Target, a bacterial activator of Hsp90 ATPase-like protein: MRPEPGQVLHFSEDPRITRFVPRTTGHAPEPLVWAVDAARAPDYWFPRECPRAMAWTTPDTTARDRDRILGPGGGDRVHAVEYRWSATLRTVRLWAYRLPADGFRPFGEPVPHAHVTTEEVRPLGPPEPVGDLFALHEEAGIQLRVLPNLWAFWDAVVDSSLGFSGIRLRNAEPRPPVVRDGAGRARSTDRPP

Starting binder, a 63-residue minibinder: GLTPAQREALAEEIAEHAEKHKDEDPFGSFDSLGFWVLYLRHEHGLTVEEAWAVAREYLREFV

Modelled complex:
């Protein structure tokens, strides 16, 4: 499930959307409609609230980091989720809305992660069912990892030469407590609000 | 470029922004490098390289 040329996608668990009205978010002062291009559509092959950590190779990715992150599983892209989301990942009813790309602009730097518009948008047609998300990942050649906890993988990805994204990570299992090291410095598991 | 102290202070600022607006993120992008680079360039006039370094520091410390 990816957009055709001249399209962007909006993924939703609601099959009844007839128009996309711009909404205010913490990301920008103006209300926006959010969508993704072909490169970022796989970021949304998940239940809306599912925490996921994702990484992909770029021209700047070292052989060491490719081996460390992707391992013997091969391919150019990996998506990690936690075991507690496995059942929802298999059962969610996810829909893709095809939108005209005209009027959208890239959002995010240096490499955009989204496309946005300030204008109301009507879908080009009825929403399409995304189908079996495991089959979709397999068909795309994307490794789908199921982990007890995302945080060791996330830390490895952020420190790598891969492209990466995280979505809904606050919904993941808590980061394991940090044990005080020999330098006497500890990192608290509690953060001020 | 930024000093380590300046980078840490900015990473704390974006952590506070994310916490303040955690219920206003329907797209789920506060864990995204691309948003934080854009935010830092807009709010603080940083170069892309400076903003990238701050955003990576925040994302390493994300809990």
């Amino acid at each position: 499930m990816r957009p055709e040329p001249g399209q962007v996608l909006h993924f939703s668990e609601d099959p009844r959307i007839t128009r996309f009205v711009p909404r205010t978010t913490g990301h920008a002062p103006e209300p926006l409609v959010w969508a993704v291009d072909a490169a970022r559509a796989p970021d949304y092959w998940f239940p809306r609230e599912c925490p996921r950590a994702m990484a992909w190779t770029t021209p700047d990715t070292t052989a060491r980091d490719r081996d460390r992150i992707l391992g013997p599983g091969g391919g150019d892209r990996v998506h990690a989720v936690e075991y507690r989301w496995s059942a929802t990942l298999r059962t969610v009813r996810l829909w893709a809305y095809r939108l005209p790309a005209d009027g959208f602009r890239p959002f995010g730097e240096p490499v955009p992660h989204a496309h946005v518009t300030t204008e109301e948008v009507r879908p080009l047609g009825p929403p399409e069912p995304v189908g079996d998300l495991f089959a979709l990942h397999e068909e795309a050649g994307i490794q789908l990892r199921v982990l007890p906890n995302l945080w060791a993988f996330w830390d490895a990805v952020v420190d790598s030469s891969l492209g990466f994204s995280g979505i809904r990570l606050r919904n993941a299992e808590p980061r394991p407590p940090v044990v005080r090291d020999g330098a006497g410095r500890a990192r608290s598991t509690d953060r001020p609000p | 470029g930024l000093t380590p102290a300046q980078r840490e202070a900015l990473a704390e600022e974006i952590a506070e922004h994310a916490e303040k607006h955690k219920d206003e993120d329907p797209f789920g992008s506060f864990d995204s490098l691309g948003f934080w680079v854009l935010y830092l360039r807009h709010e603080h006039g940083l170069t892309v390289e400076e903003a990238w370094a701050v955003a990576r520091e925040y994302l390493r410390e994300f809990v």

The binder meets the target with a long loop and the two helices that follow it. The loop runs past target residues Thr25 to His27, a hydrophobic patch around Trp34 and Tyr44, and the stretch from Gly166 to Arg170. Binder helix 2 lies along target Phe107 to Pro110, near His113, and helix 3 faces the target helix bearing Trp151 and Trp154. All structures and binding outcomes here are computational estimates, and none has been measured. Each trial mutates the current lead, the best design up to that point.

## Trial 1: H17L

The predicted effect of H17L is a decline in affinity from the starting design. Binder His17, in helix 1, hydrogen bonds to the backbone of target Gly26. Leucine has no polar side-chain atom to make that bond, which may explain the result, although the variant cannot be placed reliably on the target. His17 stays.

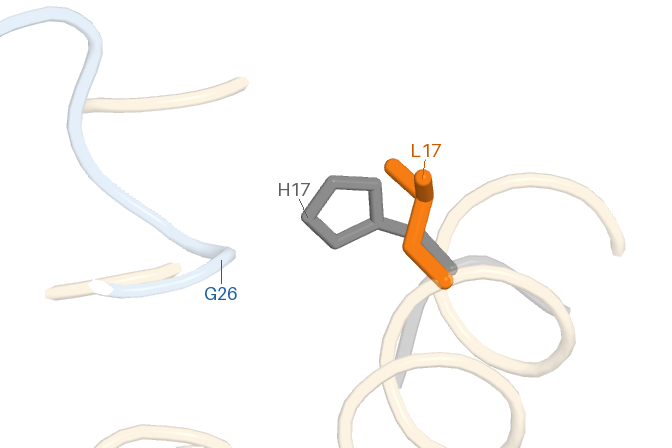
H17L beside target Gly26, with the old side chain in gray, the new one in orange and the target in blue. The close-ups each come from a single predicted structure, whose polar contacts are dashed; the discussion ignores those that don't recur across predictions.

## Trial 2: F35N

With the current lead as the baseline, F35N lowers predicted affinity. Binder Phe35, in helix 2, rests against the rings of target His27 and Phe107. The variant's binding geometry is uncertain, but a small polar asparagine is probably a poor substitute for an aromatic face. Phe35 is kept.

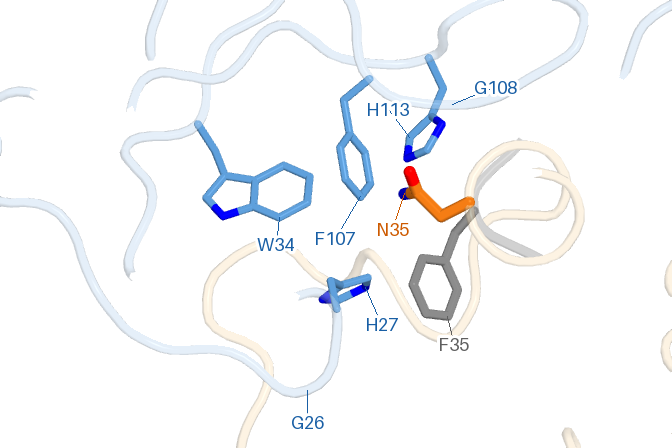
F35N overlaid on the current lead's pose, near target His27, Phe107 and His113.

## Trial 3: S32Y+G34N

Modeling suggests that S32Y+G34N loosens binding relative to the current lead. Binder Ser32 touches target His113 at the end of the loop, and Gly34 in helix 2 shares a backbone hydrogen bond with target Glu109. Both mutations add bulk where the chains come close, so crowding is plausible. No dependable complex emerges, and neither mutation can be blamed alone. Both are dropped.

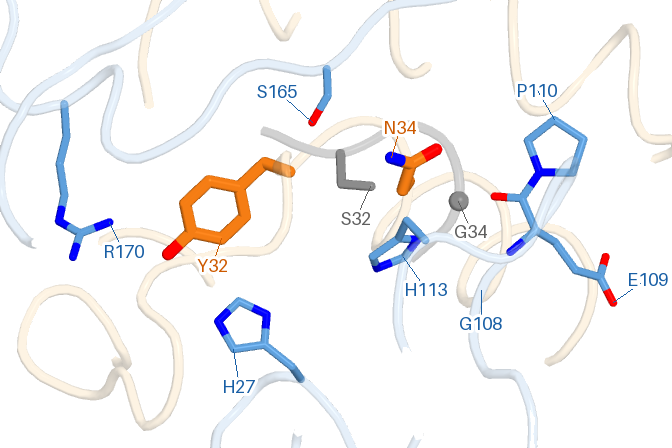
S32Y+G34N with target residues including Glu109, His113 and Ser165.

## Trial 4: R56K

The R56K mutation is predicted to compromise affinity. Binder Arg56, in helix 3, hydrogen bonds to the backbone of target Val158. Lysine keeps the positive charge, so arginine's reach or its broad hydrogen-bonding group may be what matters, though the lysine's own contacts are unresolved. Arg56 remains.

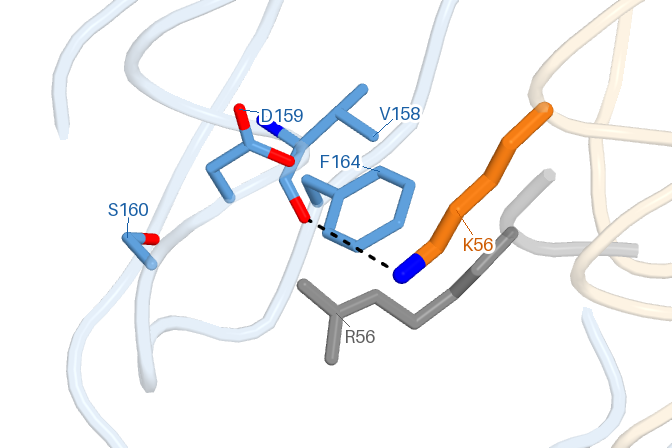
R56K near target Val158, Asp159 and Ser160.

## Trial 5: D25T

Adding D25T to the binder should leave predicted binding about the same. In the loop, binder Asp25 lies against target His27 and hydrogen bonds to it, while its backbone bonds to target Arg168. Threonine keeps the packing and the backbone bond, suggesting that the bond to His27 is dispensable. Elsewhere, target Arg168 trades a hydrogen bond with binder Asp31 for one with Gly28, and binder Phe62 loses contact with target Trp151 and Leu169. The mutation is not carried forward.

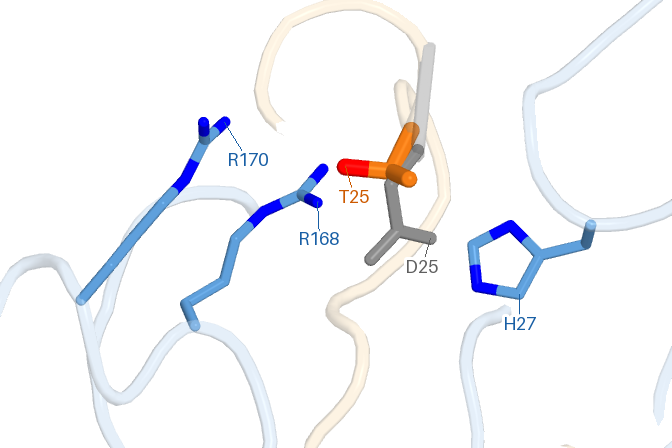
D25T with target His27, Arg168 and Arg170.

## Trial 6: R41Y

Compared with the current lead, the binder carrying R41Y shows a loss of computed affinity. Binder Arg41, in helix 2, forms a salt bridge with target Glu109. The model gives no trustworthy placement for the variant, but a neutral tyrosine cannot supply that charge pairing, which is the likely cost. Arg41 stays.

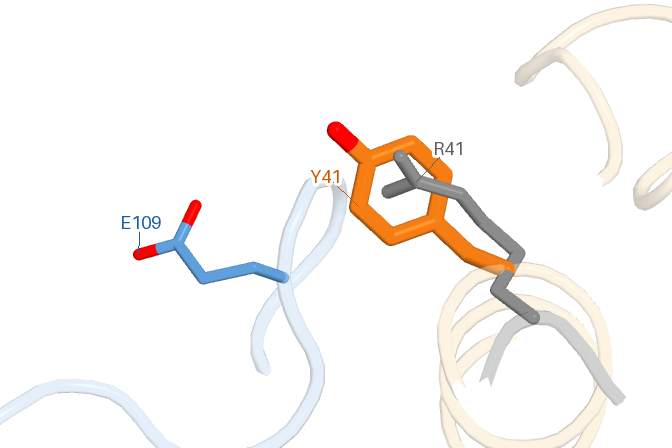
R41Y beside target Glu109.

## Trial 7: F27R+L33F

For F27R+L33F, the prediction is a decline in affinity from the current lead. Binder Phe27 reaches from the loop to target Trp34, Val36, Tyr44 and Ala114, while binder Leu33 meets target Phe164 at the start of helix 2. Putting a charge into the hydrophobic patch is a reasonable suspect. However, the bound arrangement is unclear and the larger residue at 33 could also contribute. Neither mutation is kept.

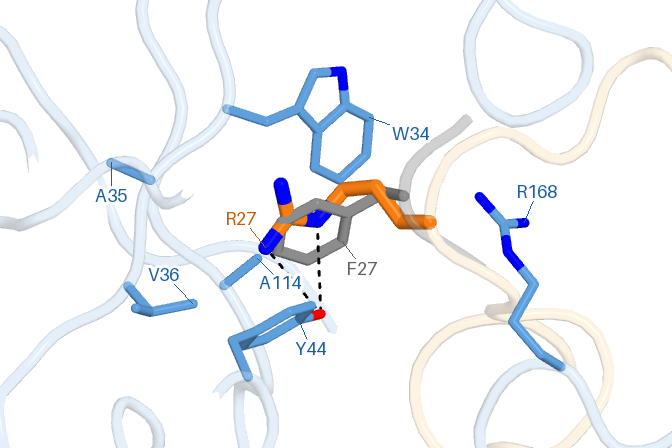
F27R among target Trp34, Val36, Tyr44 and Ala114.

## Trial 8: R56P

Against the current lead, R56P lowers predicted affinity sharply. Proline cannot replace the hydrogen bond from binder Arg56 to target Val158, and it also lacks the backbone NH that a mid-helix residue needs. Distortion of helix 3 could explain why it fares worse than lysine, although there is no reliable complex to confirm this. The lead is unchanged.

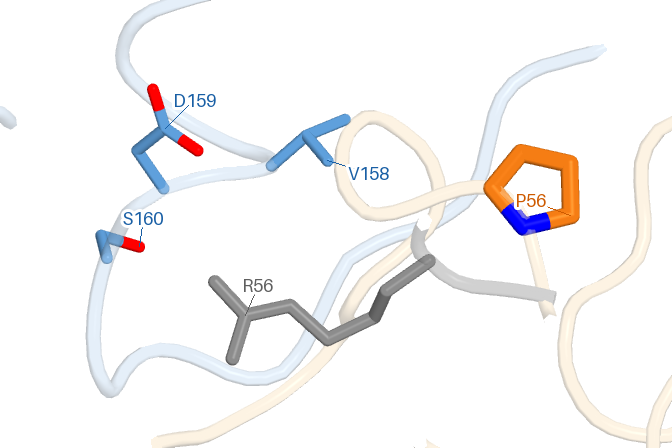
R56P superimposed on the current lead's pose, with target Val158, Asp159 and Ser160.

## Trial 9: F62D

Modeling indicates that F62D loosens binding versus the current lead. Near the end of helix 3, binder Phe62 sits against target Trp151 and Leu169, and its backbone bonds to target Arg175. Where the aspartate would settle is uncertain, but a short charged side chain probably suits those nonpolar neighbors poorly. Phe62 is retained.

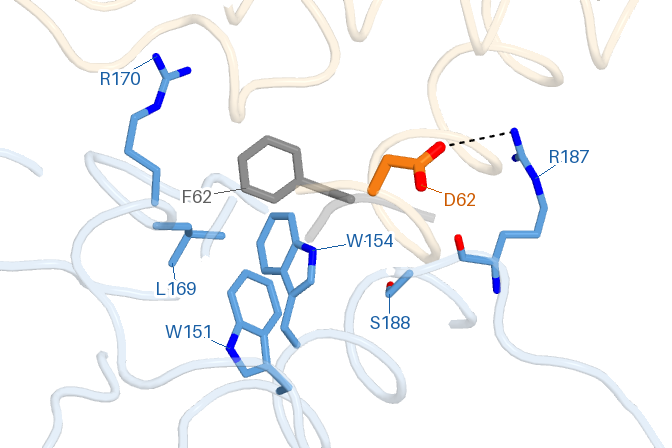
F62D near target Trp151, Trp154 and Leu169.

## Trial 10: G28E

The G28E mutation is expected to reduce affinity. Binder Gly28, in the loop, only grazes target Gly166, Ile167 and Arg168, and the variant has no well-defined bound position, so contacts do not explain the result. The loop may need glycine's small size or backbone freedom here. Gly28 stays.

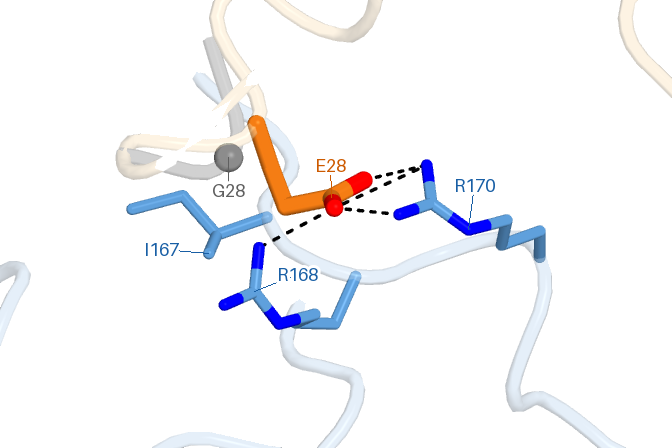
G28E with target Ile167, Arg168 and Arg170.

## Trial 11: E8Q+G34S

Adding E8Q+G34S is predicted to make binding much tighter. Binder position 8, in helix 1, makes no lasting target contact as either residue. Ser34 keeps glycine's backbone bond to target Glu109, packs against Gly108 and Glu109, and adds a hydrogen bond to target His113.

Other contacts shift too. Binder Leu38 gains target Gly108, and binder Val63 gains Leu169 and a backbone bond to Arg175, while binder Val37, Leu59 and Phe62 lose their packing with target Pro110, Val158 and Trp151, respectively. Serine may fit a space too tight for the asparagine of trial 3, but no variant separates its effect from that of E8Q. The double mutant becomes the current lead.

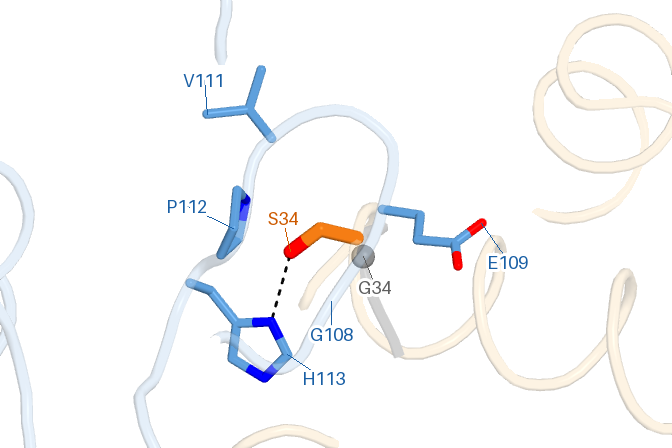
G34S with target Gly108, Glu109 and His113.

## Trial 12: L33P

Compared with the current lead, the binder carrying L33P shows a gain in predicted affinity. Binder Leu33 touches target Phe164, whereas Pro33 touches both Phe164 and Ser165. Binder Trp52 also gains contact with Phe164. In exchange, binder Ser34 stops packing against target Glu109, and binder Arg56 loses packing with Val158 and a bond to the Asp159 backbone.

Unlike position 56, position 33 begins a helix, where proline is well tolerated and may steady the backbone. L33P joins E8Q+G34S in the current lead.

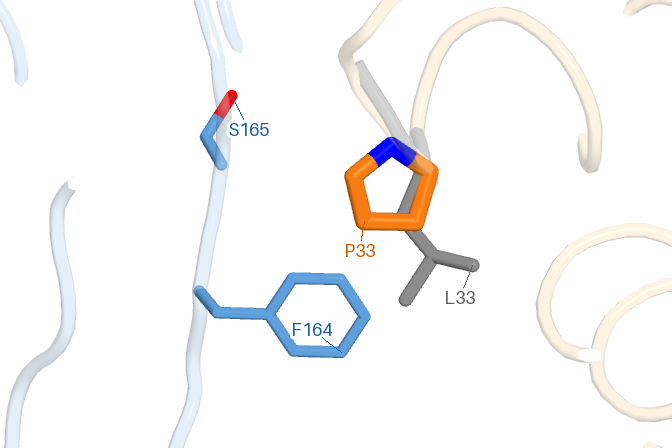
L33P beside target Phe164 and Ser165.

## Trial 13: E24K+F27Y

Computed affinity for E24K+F27Y shows no real departure from the current lead. Binder Lys24 keeps the glutamate's contact with target Thr25 and its backbone bond to Gly26, neither of which requires a particular charge. Binder Tyr27 retains target Trp34 and the backbone bond to Tyr44. It exchanges packing with Val36, Tyr44 and Ala114 for contact with target His10 and a hydrogen bond to Arg23. These changes may roughly cancel, and the pair is not adopted.

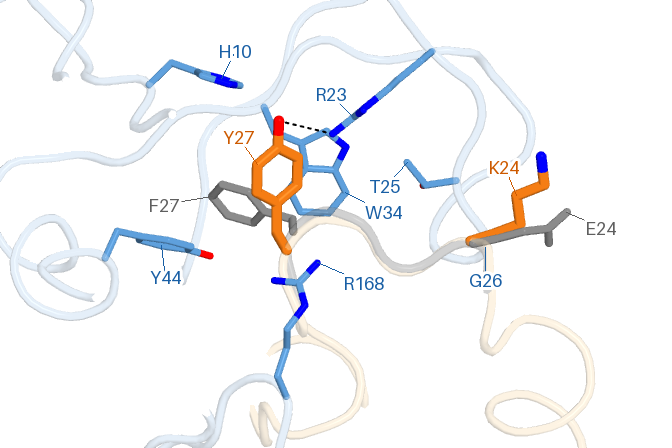
E24K+F27Y with target His10, Arg23, Thr25, Gly26, Trp34 and Tyr44.

## Trial 14: D25L

Taking the current lead as the baseline, D25L lowers modeled affinity. Binder Leu25 loses aspartate's contacts with target His27 and the backbone bond to Arg168, which it now merely brushes. Binder Lys22, Phe27 and Ser29 also lose packing with target Arg170, Ala114 and His27, respectively. Since threonine is tolerated in the earlier lead, the likely problem is a bulkier nonpolar side chain unsettling the loop, more than the missing charge. Asp25 stays.

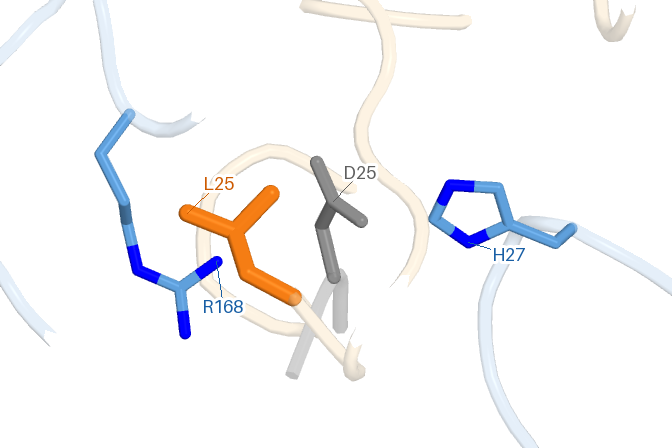
D25L near target His27 and Arg168.

## Trial 15: P26A

The modeled complex suggests that P26A leaves binding essentially unchanged. Binder Ala26 gives up proline's contact with target Thr25 but preserves the backbone bonds to target Arg48 and Arg168, and binder Ser29 gains a backbone bond to target His27. This loop position seems to work mainly through its backbone. The lead keeps Pro26.

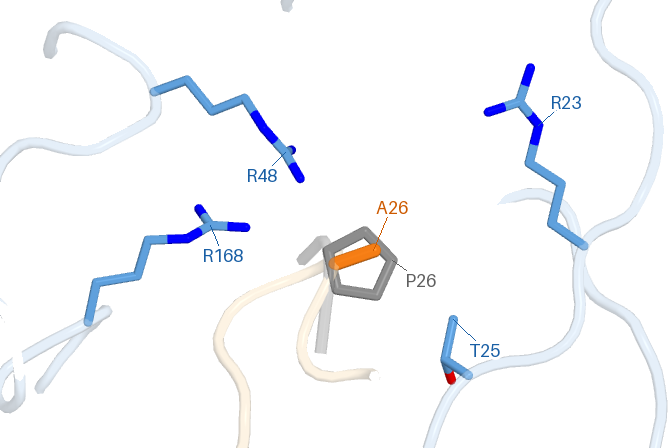
P26A with target Thr25, Arg48 and Arg168.

## Trial 16: A18Y+F30Q

The A18Y+F30Q mutations severely compromise predicted affinity. In helix 1, binder Ala18 has no consistent target contact, and Tyr18 only just reaches target Arg170. In the loop, binder Phe30 covers target Gly26 and His27, while Gln30 holds only His27. Packing also disappears between binder Lys22 and target Arg170, and between binder Ser34 and target His113. Losing the ring at 30 or adding bulk at 18 could displace the loop, and this trial cannot tell the two apart. Both are dropped.

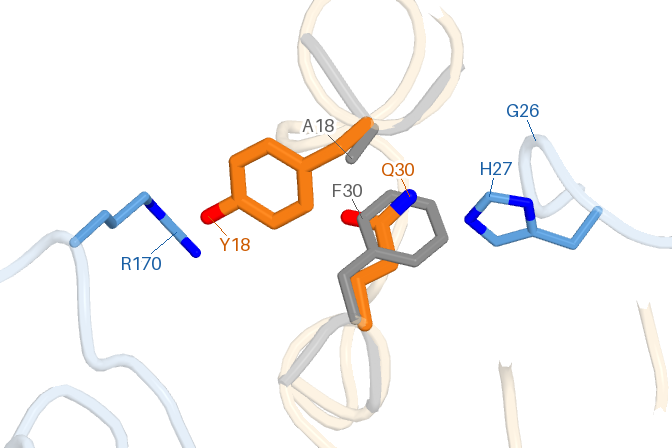
A18Y+F30Q with target Gly26, His27 and Arg170.

## Final design and target preferences

The best design overall carries E8Q+L33P+G34S and is predicted to bind far better than the start.

Final sequence: GLTPAQRQALAEEIAEHAEKHKDEDPFGSFDSPSFWVLYLRHEHGLTVEEAWAVAREYLREFV

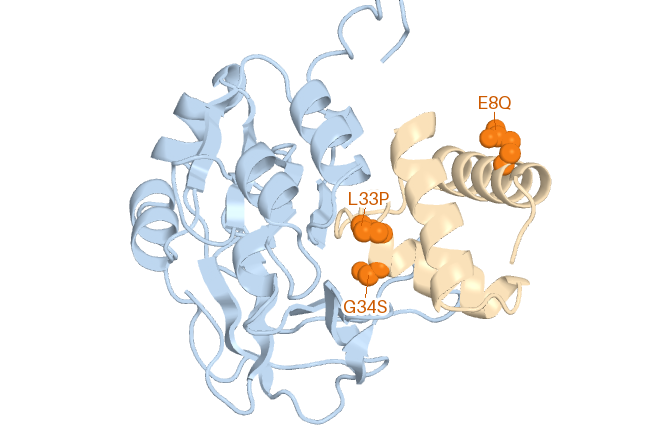
The final complex, with the target in pale blue, the binder in pale orange and the side chains changed by E8Q+L33P+G34S as orange spheres.

The predictions favor a helix 2 that opens with proline at binder position 33, against target Phe164 and Ser165, followed by a small hydrogen-bonding serine at 34 facing target His113, though serine is tested only alongside Gln8. They also favor an aromatic residue at binder position 35 for target His27 and Phe107, arginine at 41 for target Glu109, and arginine at 56 and histidine at 17 for the target backbone.

In the binder loop, the preferred pattern is a compact polar residue at 25, glycine at 28 and, judging from paired mutations, aromatic rings at 27 and 30. Positions 24 and 26 bond through their backbones and appear more forgiving. The predictions argue against proline within helix 3, leucine at 25, and enlarging 32 and 34 together. They also disfavor aspartate at 62 in the starting design, although Phe62 is no longer among the final interface contacts.